# Mutating a minibinder against Clostridium tyrobutyricum guanylate kinase

The binder covered an exposed strand edge near the C-terminus of Clostridium tyrobutyricum guanylate kinase, along with a neighboring strand, a loop and the terminal helix. This surface mixed accessible backbone groups and hydrophobic patches with charged side chains.

Target sequence: MSKIICISGESGSGKTTIAELLEKRGYNYIESYTTRPMRFQDEEGHIFVNMDRYNKDKKSGNMVAETFFNGNYYWTLKEQYESGEKSVCVMDARGSDDLKQKELNCLCIFLKCDEKTRKNRMYLRKYGYKINNILDFEIENRIEHDRDEFKIVRCDYVVDSNRSIDEVFRCIKTIIGEF

Starting 64-residue minibinder: MIEFSNDEIDEILKKLLKLYFEKSGEKVDPSKLNIVYRSIEDGIQFRILNFETGEESKYELELQ

Here is the predicted structure of the unmutated complex.
Amino acid sequence: MSKIICISGESGSGKTTIAELLEKRGYNYIESYTTRPMRFQDEEGHIFVNMDRYNKDKKSGNMVAETFFNGNYYWTLKEQYESGEKSVCVMDARGSDDLKQKELNCLCIFLKCDEKTRKNRMYLRKYGYKINNILDFEIENRIEHDRDEFKIVRCDYVVDSNRSIDEVFRCIKTIIGEF
Amino acid sequence: MIEFSNDEIDEILKKLLKLYFEKSGEKVDPSKLNIVYRSIEDGIQFRILNFETGEESKYELELQ
Repeated sequence: MSKIICISGESGSGKTTIAELLEKRGYNYIESYTTRPMRFQDEEGHIFVNMDRYNKDKKSGNMVAETFFNGNYYWTLKEQYESGEKSVCVMDARGSDDLKQKELNCLCIFLKCDEKTRKNRMYLRKYGYKINNILDFEIENRIEHDRDEFKIVRCDYVVDSNRSIDEVFRCIKTIIGEF
Repeated sequence: MIEFSNDEIDEILKKLLKLYFEKSGEKVDPSKLNIVYRSIEDGIQFRILNFETGEESKYELELQ
């Protein structure tokens, strides 16, 4: 049975970076399908499709971790989790729960990170520097959305991610090694 | 798998760190520690990892 590492966490928690580090170590990175249009040519991170594909996949009974955000659908398919021996995915709380309900062999790890740390990371990623006097409404809106989205957390492990990515990844490797 | 409120996670992490310092009796730079925990049937299993020394301590805390 394929082993699935599910990384969840609020924006700026480091979840995508951890998942990418696992991918470099031979984990199959499970990309979600979305009806969101590409923002630019060759955008990575999703499989971009239209509503016809969404409707087909929904009727198939194979849809996993479906969510609706900002007018667009995001989902995965069961077949994506069955390819290869080990996989990694990035999920919100509802997606992680759906993996367990569908009896996938998954280990769900929640990265807990303070809002100040997450905001600093989001500014650093977007602007190349930490928070200063510049107010960014996109980042503030994401923080507010995440408060609601992650008000309740379901997971197998909680990891404090207020540390460097390398230190957090060492914790992740320890947990995965016991899986 | 178990359910937590996000606010409960904050409180648990703070309490676990506090318990570690009380039991250890040592001055340890909190920035060199990381905490990993999971729910178990009747409590919480947690680990304190010291990135400076490479030491790991494992504890179980019974709830109710």

All structures and outcomes here were model predictions, and none was tested experimentally. Each variant was made from the current lead, initially the starting design, and compared with it.

## 1. L13M

So here's the deal with the L13M variant: it was predicted to bind about the same. In the binder's first helix, Leu13 rested against target Lys112, whereas methionine reached target Val158 and Asp160. The flexible side chain apparently traded one contact surface for a comparable one, and the starting design stayed the lead.

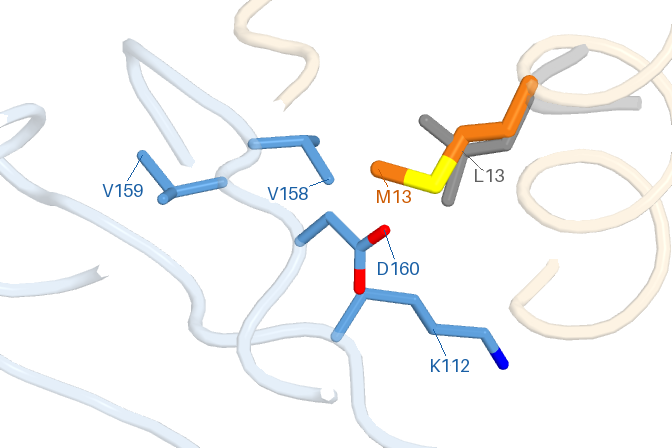
L13M near target Lys112, Val158 and Asp160, with the old side chain gray, the new one orange and target residues blue. The close-ups each come from a single predicted structure, whose polar contacts are dashed; the description keeps to bonds found in a majority of the models.

## 2. S31T

With S31T, predicted binding stayed put. Serine and threonine at this binder loop position both only grazed target Arg163, so the extra methyl group probably had little to engage. Binder Asn34 lost side-chain contact with target Asp160 at no evident cost. Ser31 was retained.

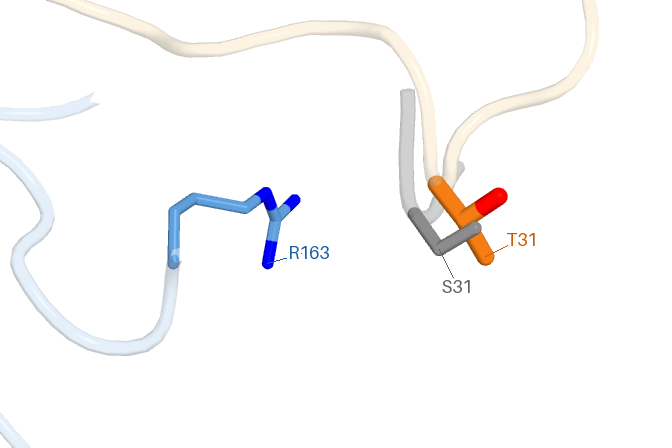
S31T beside target Arg163.

## 3. F51N

One would expect the F51N variant to bind far more tightly than the current lead. Both residues lay in a binder loop against target Glu167, and a small polar amide plausibly suited that charged neighborhood better than an aromatic ring. Binder Ser31 also gained a backbone hydrogen bond to target Arg163, while binder Asn34 lost its packing with target Asp160. F51N became the current lead.

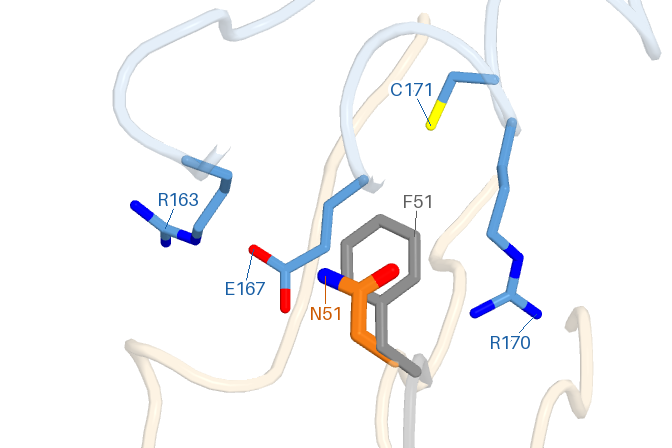
F51N among target Arg163, Glu167, Arg170 and Cys171.

## 4. L33D

The modeled complex suggested that L33D greatly loosened binding. This residue in the binder's second strand kept its backbone hydrogen bond to target Arg163, but binder Ser31 lost its own. Binder Leu13 also left target Lys112, and binder Glu56 approached the like-charged target Glu178. Such scattered changes suggested that leucine supported the binder's fold in a way charged aspartate could not. Leu33 stayed.

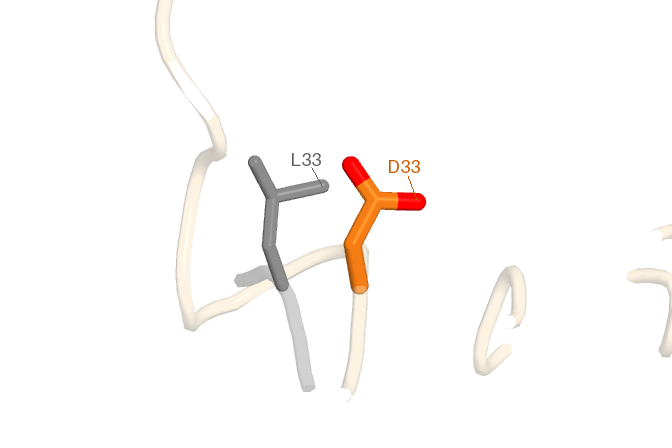
L33D, with no target residue close enough to be drawn.

## 5. N34L

The story with N34L was much weaker predicted binding. Asn34, in the binder's second strand, had nestled against target Arg163 and Cys171, and in the starting model it also hydrogen-bonded to the target's Asp160 backbone. Leucine cannot make that side-chain bond, which may have mattered, but the variant could not be placed reliably enough to read its contacts. It was dropped.

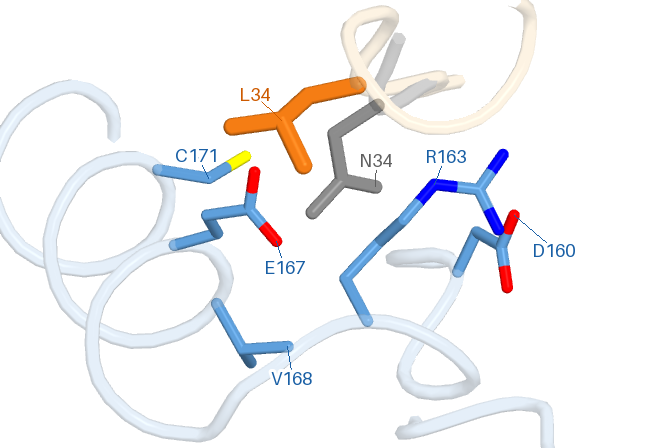
N34L with target Asp160, Arg163, Glu167 and Cys171.

## 6. E3Q

What happened to predicted binding with E3Q was essentially nothing. In the binder's first strand, both side chains lay against target Ile152 and Arg154, and glutamine added a hydrogen bond to the arginine. A negative charge therefore seemed dispensable here. The lead kept Glu3.

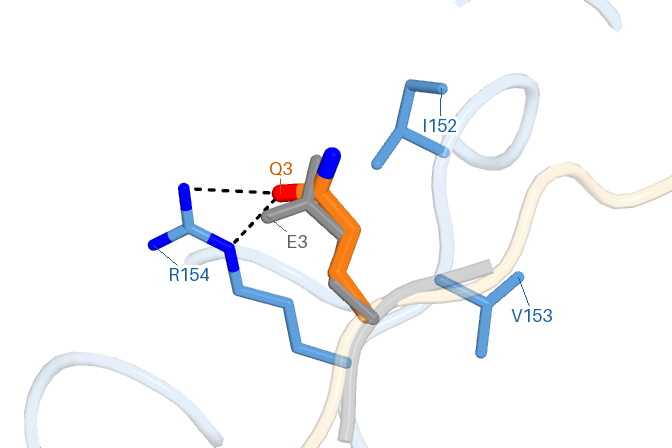
E3Q alongside target Ile152, Val153 and Arg154.

## 7. I9L

The I9L variant would be expected to bind more weakly than the current lead. From the binder's helix, Ile9 touched target Phe110, Lys112, Val153 and Val158. Leucine missed Val158, and binder Leu13 slipped off target Lys112, although binder Asn6 gained contact with target Val153. Isoleucine's branching probably fitted this largely hydrophobic patch better, and it was retained.

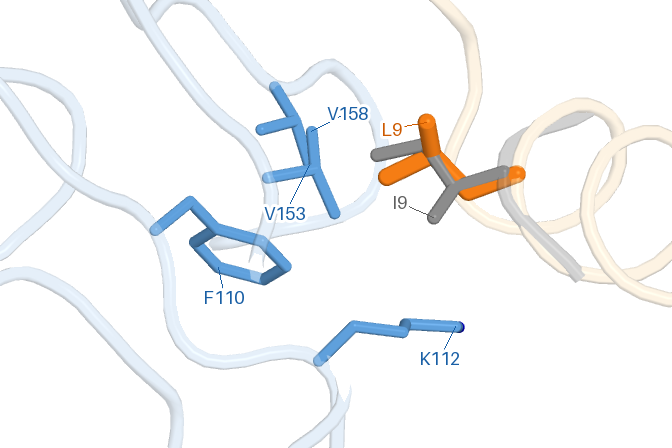
I9L facing target Phe110, Lys112, Val153 and Val158.

## 8. D10E

In the model, D10E loosened binding. Asp10 in the binder's helix formed a salt bridge with target Lys112, despite sitting near the negative target Asp114. The longer glutamate hardly reached the lysine, so it seemed to give up an interaction without supplying a replacement. Asp10 stayed.

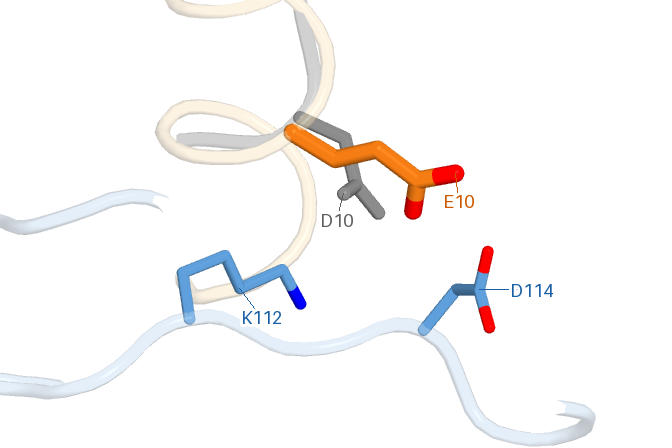
D10E near target Lys112 and Asp114.

## 9. L13M

Here's how L13M fared on the F51N background: predicted binding was again about the same. The binder's helix once more exchanged leucine's contact with target Lys112 for methionine's with target Val158 and Asp160. Either hydrophobic residue seemed adequate, and the lead was unchanged.

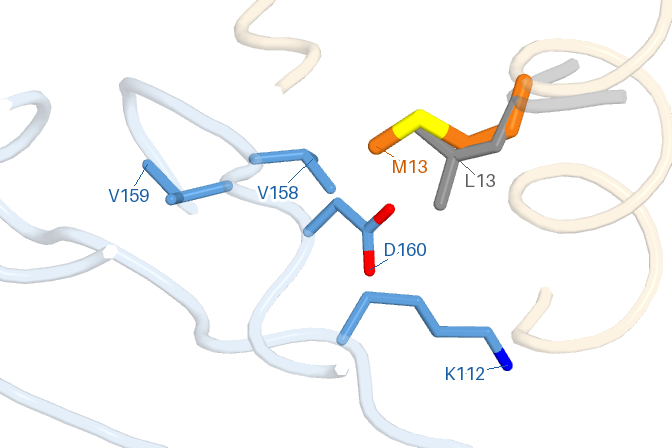
L13M with target Lys112, Val158, Val159 and Asp160.

## 10. Y37W

With Y37W, predicted binding went down sharply. Both aromatic residues in the binder's second strand lay against target Val158 and paired with its backbone. The visible loss was elsewhere, in the backbone hydrogen bond from binder Pro30 to target Arg163. The bulkier ring may have disturbed the binder's packing, but the contacts did not explain so large a drop. Tyr37 was kept.

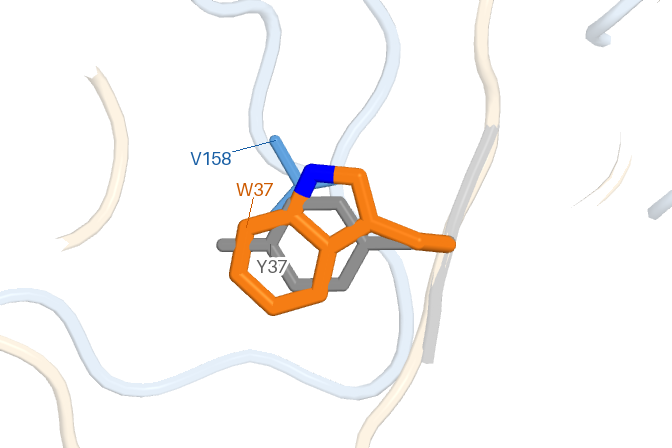
Y37W next to target Val158.

## 11. D10Y

One would expect D10Y to bind about as tightly as the current lead. The binder's helix lost its salt bridge to target Lys112 but also its repulsion with target Asp114. Tyrosine leaned on both and hydrogen-bonded to the target's Asp114 backbone and Asn162. Nearby contacts reshuffled, with binder Phe4 touching target Val158 and binder Ile9 leaving it. Unlike glutamate, tyrosine apparently compensated for the missing salt bridge, but it was not adopted.

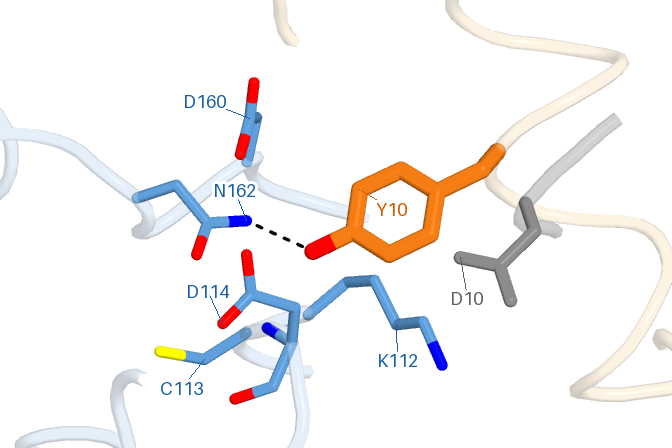
D10Y among target Lys112, Asp114, Asp160 and Asn162.

## 12. L49Q

The modeled complex pointed to looser binding with L49Q. Leu49, in the binder's third strand, covered Arg170 and Cys171 on the target's terminal helix, while glutamine kept only Cys171. A nonpolar side chain likely matched the cysteine and the arginine's aliphatic stem better. The lead retained leucine.

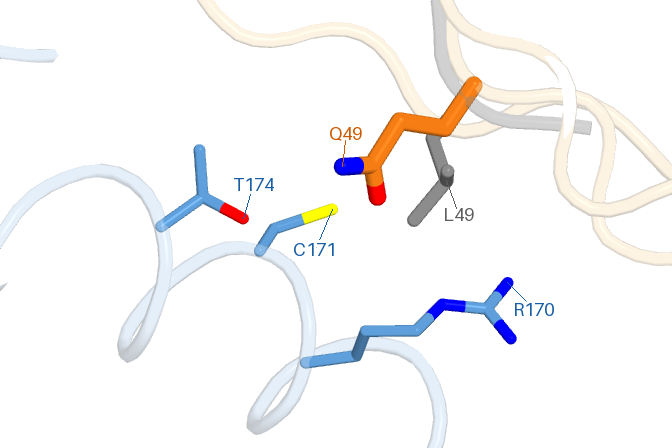
L49Q facing target Arg170, Cys171 and Thr174.

## 13. R47K

So here's the deal with R47K: it was predicted to bind better. Arg47, in the binder's third strand, had formed a salt bridge with target Glu178. Lysine instead hydrogen-bonded to the target's Thr174 and Glu178 backbone and lay against target Phe179, suggesting that the slimmer side chain fitted the helix end better.

Farther away, binder Met1 gained a backbone hydrogen bond to target Asp156, and binder Asp10 exchanged its salt bridge with target Lys112 for simple packing. R47K was carried forward with F51N.

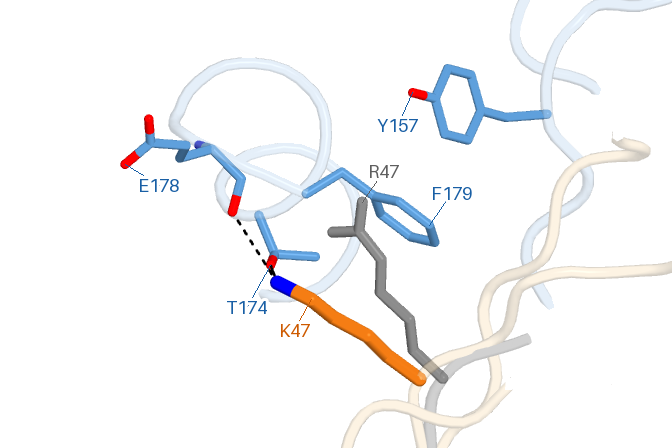
R47K with target Tyr157, Thr174, Glu178 and Phe179.

## 14. N6R

What happened with N6R was that predicted binding went down. Asn6, in the binder's helix, hydrogen-bonded to the target's Lys112 and Phe150 backbone. Arginine lost those bonds but kept the backbone link to target Lys151. It formed a salt bridge with target Glu10, though it also approached the positive target Arg118. That trade apparently favored the compact amide, even with binder Asp10's salt bridge restored. Asn6 stayed.

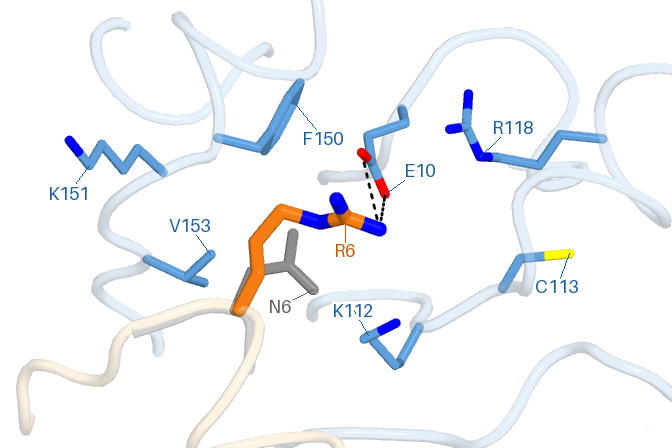
N6R among target Glu10, Lys112, Arg118, Phe150 and Lys151.

## 15. I2T

The I2T variant would be expected to bind more tightly than the current lead. Both residues paired the binder's first strand with target Cys155 through the backbone alone. Threonine kept a strand-friendly branched shape while adding polarity, though its own contacts did not explain the gain. Elsewhere, binder Asp10 regained its salt bridge to target Lys112, and binder Lys47 settled against target Thr174. I2T was kept.

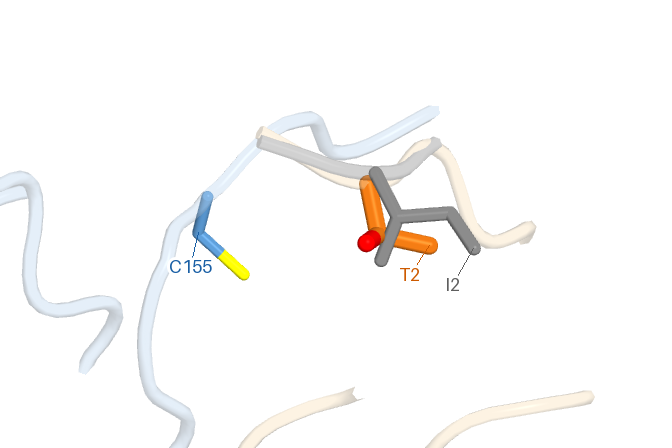
I2T beside target Cys155.

## What this target wanted from a binder

The best design combined I2T/R47K/F51N and was predicted to bind far better than the starting design.

Final sequence: MTEFSNDEIDEILKKLLKLYFEKSGEKVDPSKLNIVYRSIEDGIQFKILNNETGEESKYELELQ

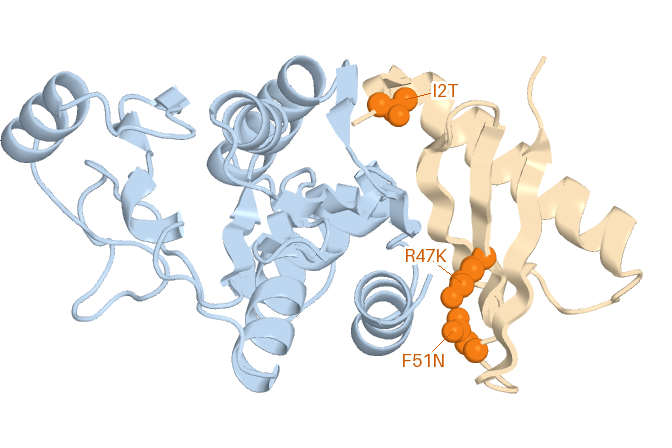
The final complex, with the target pale blue, the binder pale orange and the mutated side chains shown as orange spheres.

Backbone pairing framed the modeled interface. Binder Thr2 and Phe4 paired with target Cys155 and Val153, and binder Ile35 and Tyr37 with target Asp160 and Val158, while the binder backbone at Pro30, Ser31 and Leu33 held target Arg163.

The predictions favored closely fitting hydrophobic side chains at binder Ile9 and Leu49, and compact amides at Asn6, Asn34 and Asn51, the last of which hydrogen-bonded to target Arg170 in the final model. They also preferred lysine at binder position 47 and threonine at position 2. Binder positions 3, 13 and 31 tolerated the conservative swaps tried, and position 10 accepted aspartate or tyrosine but fared worse with glutamate.

The predictions argued most strongly against aspartate at binder position 33, leucine at 34, tryptophan at 37 and the original phenylalanine at 51. Overall, they favored side-chain fit over simply adding bulk or salt bridges.